The starting design was a 78-residue helical minibinder that lay against its target, a flavin reductase family protein from Hyphomicrobiales, mainly through its second helix.

Target sequence: MSEEIKDQFRQAMRRLASTVTIVTTRNKGVIAGMTASAVTSLSMAPPSLLVCVNKTAGLHPSISSTDYFCVNILRHGQDEISNAFAGKLTADQRFAVGSWGHEKSVPYLRDAQAAIFCKRATVYEHGTHSIIVGEAVELMLGHPITPLVHVDGRYSAVAPSFQG

Starting binder: SRDVRDAFYRALALAMARAEGIRDPDERRAVRNRLMSIALEFRDFDLSREELRREFRRVQDEFGLSPELQRRVDAILA

Modelled complex:
């Protein structure tokens, strides 16, 4: 019974297209990162976002206790970076894929669609996940806007805009 | 659980190794991407062994990889 609802929910969520990100941080000198799509804007007072992180993810201990983290919005064509941070590679192996800089000691992807540096604020817990609130303190924006999308269990891209 | 997670990553490593043997680079990239999308969904939805077996079978059916690979994946995720 609850398995039927879980399956239907998963099918429903496959219809919700999302932009692929890499969430990165540094905790006690150790860099960490994870592919994440459960990211959304939250507030403008102050400018804030949230990230949902599975309690069993390797990133979870770091992001739950660190001062800063970065949300790196990926571009179309950066699927290999997404893959590197979604699997079981070591941190050194993950950060060897892509071109990474550091700001506030936190790694950021130099050619991302956007890099949003956040001060970690509140952490909430629900079920299997923590909700990590971040207040944006610095941003880097890439052009043109061509983000990497994930929908229906596949990577995708945005269609061309309407012509007015 | 930890047991499901460990089994999943063993199965994923096996499937990814098979994908690396694909000669056509476009097909290889497509297969790798579909397999890694299972990892994203596993993290998001805490998929069961049965659900994971189904997802690997969908990739096998889509790309025609190897019945032997699927048997090994099914055994790992039993």
């Amino acid at each position: 019974m609850s398995e039927e609802i879980k399956d239907q929910f998963r099918q429903a969520m496959r219809r919700l297209a999302s932009t692929v990100t890499i969430v990165t941080t540094r905790n006690k000198g150790v860099i960490a990162g994870m592919t994440a799509s459960a990211v959304t804007s939250l507030s403008m007072a102050p400018p804030s976002l949230l990230v949902c992180v599975n309690k069993t993810a390797g990133l979870h201990p770091s992001i739950s206790s660190t001062d800063y983290f970065c949300v790196n919005i990926l571009r179309h064509g950066q699927d290999e970076i997404s893959n590197a941070f979604a699997g079981k590679l070591t941190a050194d192996q993950r950060f060897a894929v892509g071109s990474w800089g550091h700001e506030k000691s936190v790694p950021y992807l130099r050619d991302a669609q956007a890099a949003i540096f956040c001060k970690r604020a509140t952490v909430y817990e629900h079920g299997t996940h923590s909700i990590i609130v971040g207040e944006a303190v610095e941003l880097m924006l890439g052009h043109p806007i061509t983000p990497l999308v994930h929908v229906d269990g596949r990577y995708s891209a945005v269609a061309p805009s309407f012509q007015g | 659980s930890r047991d499901v997670r460990d089994a999943f990553y063993r199965a994923l490593a096996l499937a990814m190794a098979r994908a690396e043997g694909i000669r056509d680079p476009d097909e290889r990239r497509a297969v790798r991407n579909r397999l890694m999308s299972i990892a994203l969904e596993f993290r998001d939805f805490d998929l069961s062994r049965e659900e994971l077996r189904r997802e690997f079978r969908r990739v096998q059916d889509e790309f025609g990889l190897s019945p032997e690979l699927q048997r090994r994946v099914d055994a790992i995720l039993a």

Along that helix, the binder's Asn33 and Ser37 made hydrogen bonds, while Leu40 and Phe45 packed against the target. The third helix brought charged side chains up to the target's Arg10, Arg14 and Arg154. All structures and binding effects here were model predictions, and experiments might show otherwise. Mutations refer to the binder, and each mutant was compared with its parent, the best design up to then.

## Mutant 1

For p.Arg34Lys, p.Ala39Tyr and p.Glu62Ala together, predicted affinity declined sharply. No reliable placement on the target emerged. In the parent, Arg34 had hydrogen-bonded to the backbone of target Gly153, and Glu62 had paired with target Arg154. Alanine could not keep that salt bridge, and tyrosine may have crowded target Ala86.

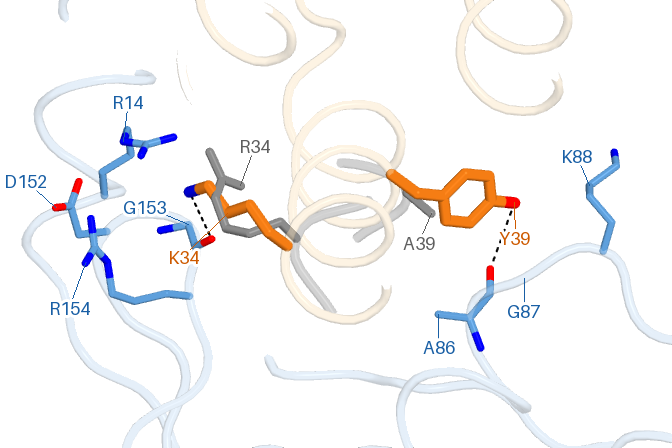
p.Arg34Lys and p.Ala39Tyr near target Ala86, Gly153 and Arg154, with old side chains gray, new ones orange and target residues blue. In every panel, a dashed line is a polar contact in that particular model; the discussion ignores those that don't recur across predictions.

## Mutant 2

Compared with the parent, p.Arg32Tyr, p.Asn33Val, p.Ser37Glu and p.Glu55Gln were predicted to reduce affinity greatly. The binding geometry became uncertain. Arg32 had formed a salt bridge with target Glu80, and Glu55 with target Arg10 and Arg14; neutral replacements could not. Valine also lacked the amide through which Asn33 had bonded to target Asp79 and Asn83.

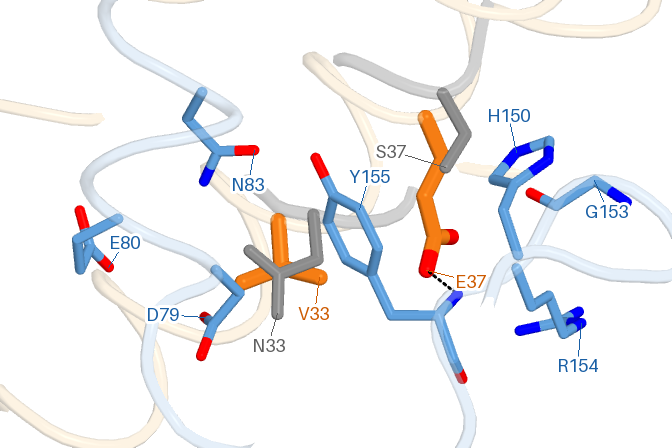
p.Ser37Glu and p.Asn33Val with target Asp79, Asn83, His150 and Gly153.

## Mutant 3

The mutant carrying p.Arg34Glu, p.Glu51Lys and p.Glu55Tyr was judged a severely impaired binder in the modelling. Its position on the target was unresolved. Removing both glutamates and adding a lysine made the third helix more positive, probably a poor match for target Arg10 and Arg14.

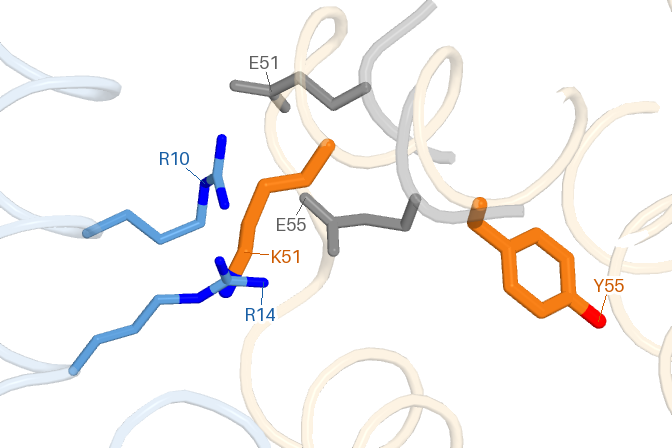
p.Glu51Lys and p.Glu55Tyr laid onto the parent's pose beside target Arg10 and Arg14.

## Mutant 4

For this binder, p.Asp46Gln, p.Glu55Trp, p.Arg58Glu and p.Glu62Gln strongly hindered predicted binding. No dependable complex was obtained. Asp46 had hydrogen-bonded to target Asn54 and Thr128. A glutamate at 58 might have suited the nearby target arginines, but any benefit was hidden in a mutant that also gave up the salt bridges of Glu55 and Glu62.

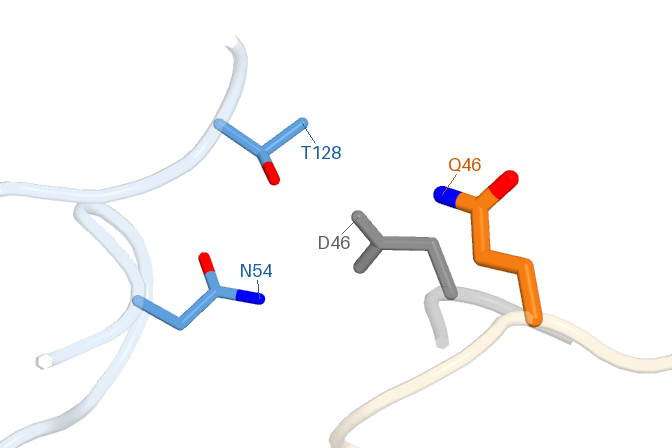
p.Asp46Gln beside target Asn54 and Thr128.

## Mutant 5

With p.Asn33Asp, p.Ser37Tyr and p.Arg43Leu, computed affinity fell steeply. Asp33 still bonded to target Asn83, but now set a negative charge beside Asp79, formerly a hydrogen-bond partner. Tyr37 reached target Arg14 while losing serine's bonds to His150 and the Gly153 backbone. Leu43 still touched target Met34 but lacked arginine's bonds to the Thr35 and Ala86 backbones. Charge repulsion and lost polar contacts plausibly outweighed the gains.

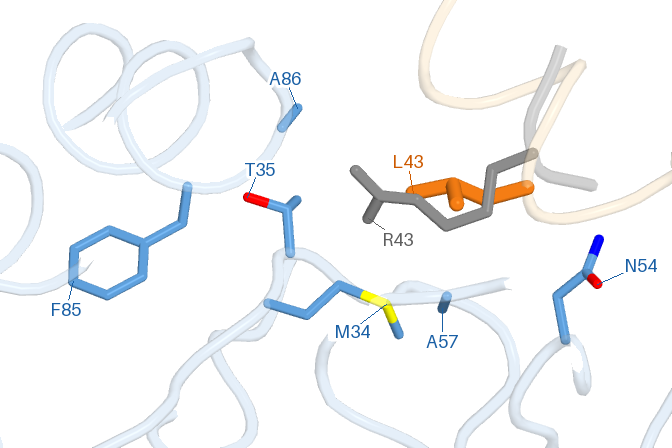
p.Arg43Leu among target Met34, Thr35, Asn54 and Ala86.

## Mutant 6

Relative to the parent, p.Arg29Tyr, p.Ser37Asn and p.Asp46Ser were expected to weaken affinity substantially. Tyr29 replaced a salt bridge to target Asp79 with a hydrogen bond and lost the Gly77 backbone. Asn37 kept the bond to target His150 but not to Gly153, and Ser46 only grazed Asn54 and Thr128. Staying polar was apparently not enough when length or charge changed.

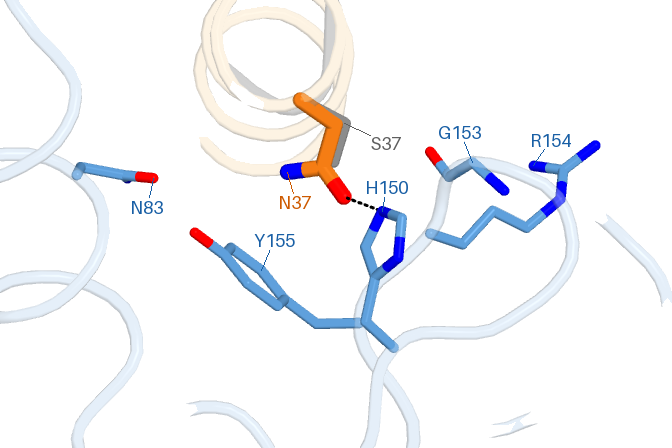
p.Ser37Asn near target His150, Gly153 and Tyr155.

## Mutant 7

For p.Glu41Met, p.Phe45Asp, p.Asp46Glu and p.Glu62Phe, the predicted verdict was a much poorer binder. It could not be placed with confidence. Phe45 had rested against target Arg10 and Met13, where a small, charged aspartate would be a poor substitute for a ring. The acids that had paired with target Arg14 and Arg154, Glu41 and Glu62, were gone too.

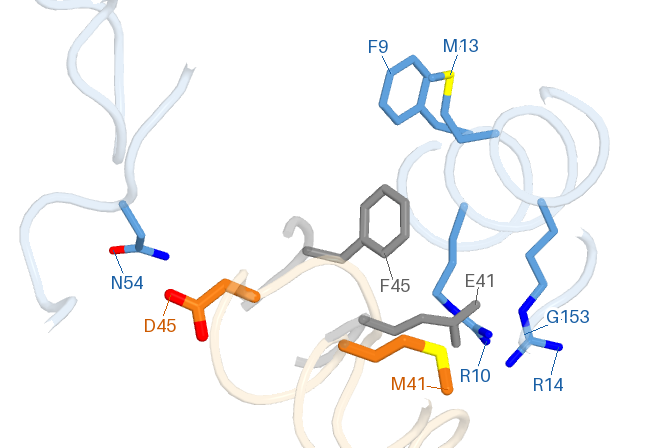
p.Glu41Met and p.Phe45Asp laid onto the parent's pose near target Arg10, Met13 and Arg14.

## Mutant 8

Together, p.Met36Leu, p.Asp44Thr and p.Glu62Gln hindered modelled binding. Leu36 packed against target Asn83 and Ala86 as methionine had, and residue 44 remained marginal to His129. The clearest change was the loss of the salt bridge from Glu62 to target Arg154, making that the likeliest cause.

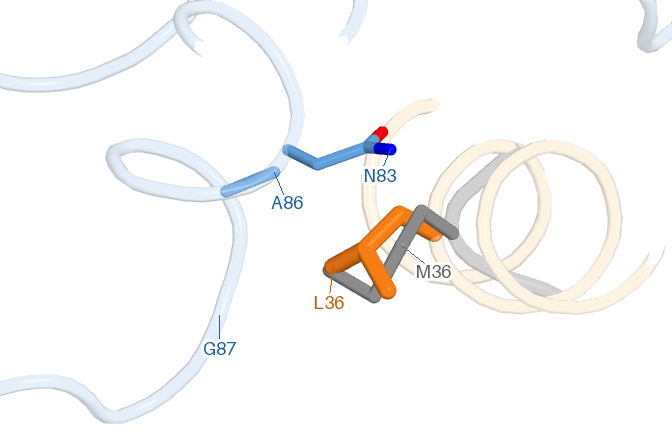
p.Met36Leu beside target Asn83, Ala86 and Gly87.

## Mutant 9

For the p.Asn33Asp, p.Ser37Gly, p.Arg58Pro and p.Glu62Ser mutant, predicted affinity dropped heavily. No trustworthy arrangement was found. Glycine removed the hydroxyl at 37, aspartate risked repelling target Asp79, and proline may have disrupted the third helix.

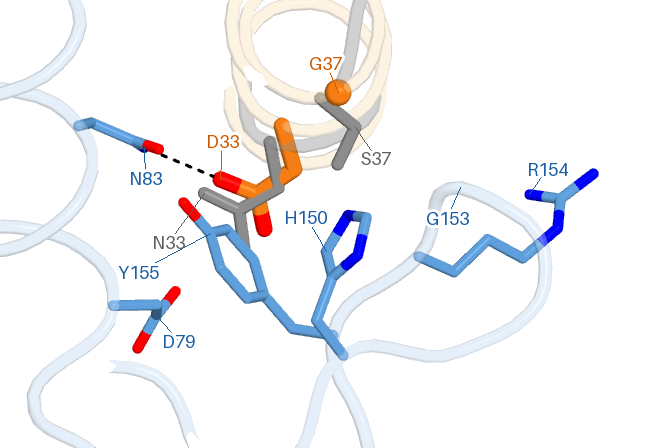
p.Asn33Asp and p.Ser37Gly with target Asp79, Asn83, His150 and Gly153.

## Mutant 10

Against the parent, p.Glu41Arg, p.Arg43Gln, p.Glu51Leu and p.Arg54Phe were predicted to lower affinity greatly. The complex was too uncertain to read new contacts from. Glu41 had paired with target Arg14, so reversing its charge probably introduced repulsion. Phenylalanine also could not retain the salt bridge from binder Arg54 to target Asp7.

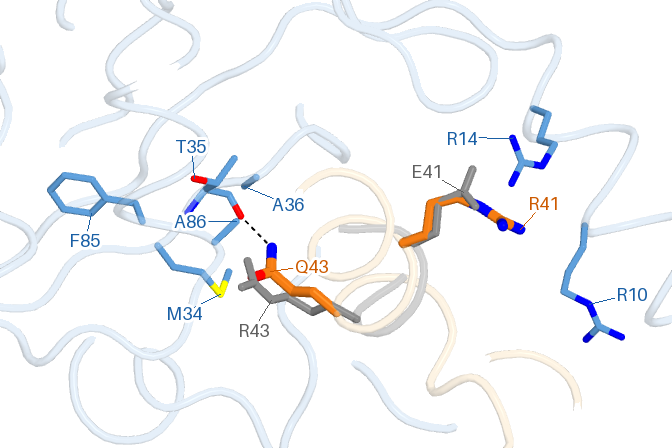
p.Arg43Gln and p.Glu41Arg near target Arg14, Met34, Thr35 and Ala86.

## Mutant 11

The combination of p.Asn33Lys, p.Glu51Pro and p.Arg54Tyr came out as a badly impaired binder in the prediction. Its pose was unclear. Lysine might have complemented target Asp79, but was perhaps too long for the site asparagine had filled beside Asn83 and Tyr155. A proline within the third helix was another possible cause.

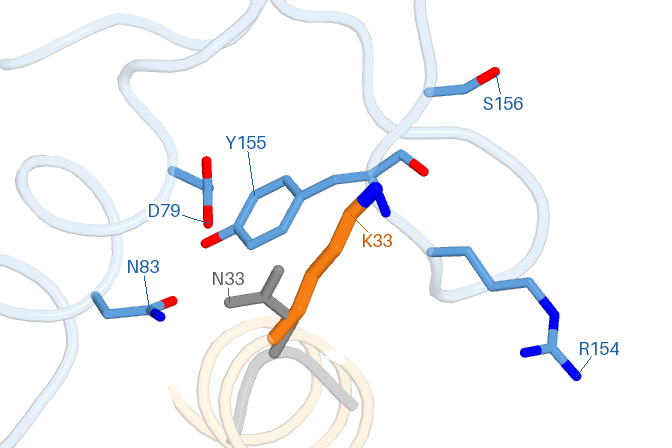
p.Asn33Lys laid onto the parent's pose near target Asp79, Asn83 and Tyr155.

## Mutant 12

For this binder, p.Met36Gly, p.Leu40Ile and p.Arg43Gln greatly helped predicted binding, and the mutant became the parent. Gly36 largely gave up methionine's packing on target Asn83 and Ala86. Ile40 kept Thr35, His150 and Tyr155, while binder Ala39 now packed on Ala86. Gln43 lost arginine's contacts with target Met34, Thr35 and Ala86, but kept the backbone bond to Asn54 and added one to His129. Binder Arg5 and Asp44 gained bonds to target Thr56 and Ser37, respectively.

Smaller side chains may have let the helix settle more favorably. No mutation was isolated, however, and p.Arg43Gln had also been present in mutant 10.

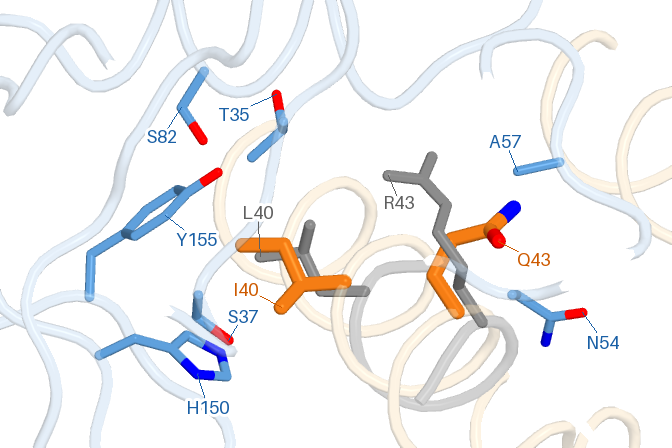
p.Arg43Gln and p.Leu40Ile with target Thr35, Asn54, His150 and Tyr155.

## Mutant 13

With p.Gln43Tyr, p.Asp46His and p.Leu47Glu, computed affinity declined. Tyr43 kept the backbone bonds and added packing on target Asn54 and Ala57. His46 left Asn54 and Thr128 for Arg10, while Glu47 traded packing on Arg10 for a salt bridge to Lys6. The new contacts may not have compensated for losing aspartate's hydrogen bond to Asn54.

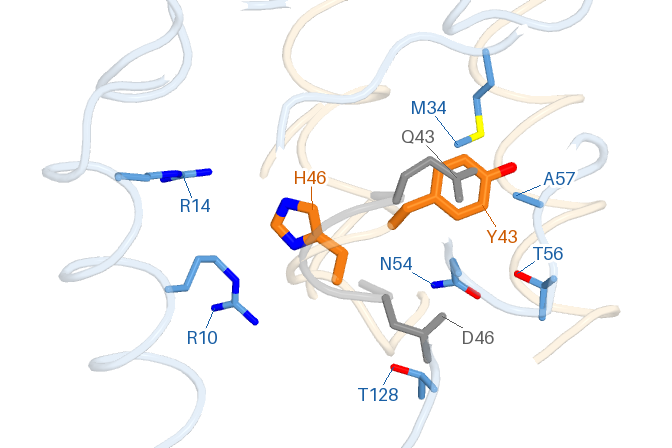
p.Gln43Tyr and p.Asp46His near target Arg10, Asn54, Ala57 and Thr128.

## Mutant 14

Compared with the parent, p.Arg5Val, p.Met16Val, p.Asp44Gln and p.Pro67Gly were predicted to enhance affinity, and all were carried forward. Residue 44 exchanged its bond to target Ser37 for a backbone bond to His129. Binder Glu41 and Gln43 gained packing on target His150 and Ala57, respectively. Val5 lost arginine's bond to target Thr56, and positions 16 and 67 made no lasting target contact, so the contacts explained the gain only partly.

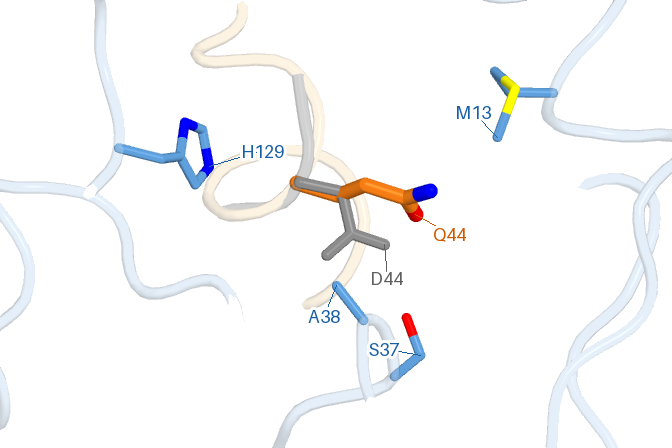
p.Asp44Gln near target Ser37 and His129.

## Mutant 15

For p.Asn33Leu, p.Phe45Glu and p.Glu55Ala, the modelled verdict was a far weaker binder. No convincing pose remained. Leucine could not make asparagine's hydrogen bonds, glutamate replaced the ring against target Met13, and alanine removed the salt bridges to Arg10 and Arg14. Any of these could have contributed.

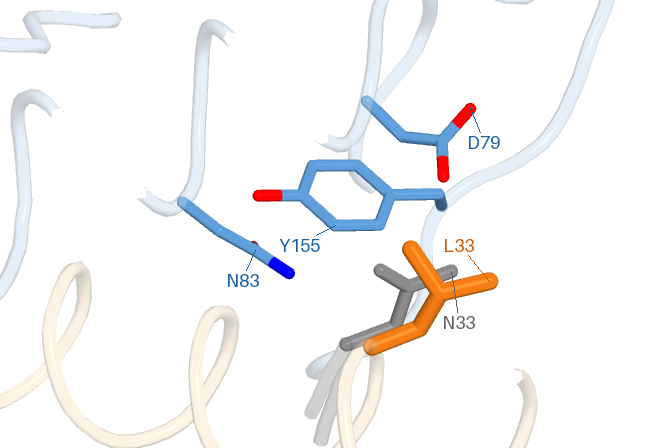
p.Asn33Leu beside target Asp79, Asn83 and Tyr155.

## What the predictions favored

Mutant 14 was the best design overall, with a confidently modelled interface and far better predicted binding than the start. It carried p.Arg5Val, p.Met16Val, p.Met36Gly, p.Leu40Ile, p.Arg43Gln, p.Asp44Gln and p.Pro67Gly.

Final binder: SRDVVDAFYRALALAVARAEGIRDPDERRAVRNRLGSIAIEFQQFDLSREELRREFRRVQDEFGLSGELQRRVDAILA

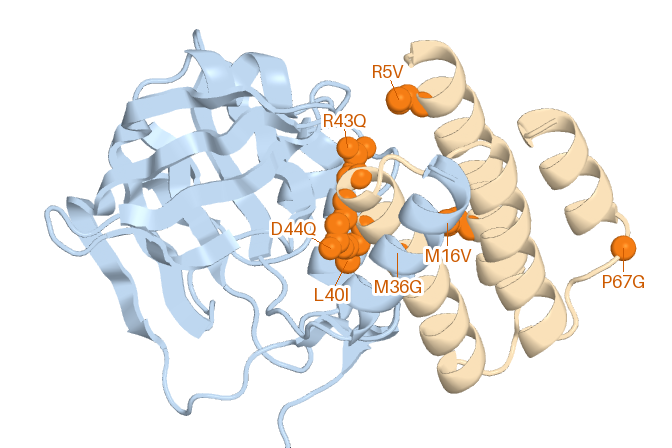
The final complex, with the target pale blue, the binder pale orange and side chains differing from the start as orange spheres.

Because mutations always came in groups, individual preferences remained inferences. The predictions favored compact polar residues on the binder's second helix: Asn33 for target Asp79 and Asn83, and Ser37 for His150 and Gly153. They favored hydrophobic packing from Ile40 on target Thr35, His150 and Tyr155, and from Phe45 on Arg10 and Met13. Gly36, Ile40 and Gln43 worked as a set, with backbone bonds from residue 43 to target Asn54 and His129, and the short Asp46 also held Asn54.

Complementary charges surrounded this core. Binder Glu41, Glu55 and Glu62 met target Arg14, Arg10 and Arg154, while binder Arg29 and Arg32 met target Asp79 and Glu80. The changes to avoid, on these predictions, were neutralizing or reversing those charges, replacing Asn33, Ser37 or Asp46, putting an acid at 45, and introducing proline into the third helix.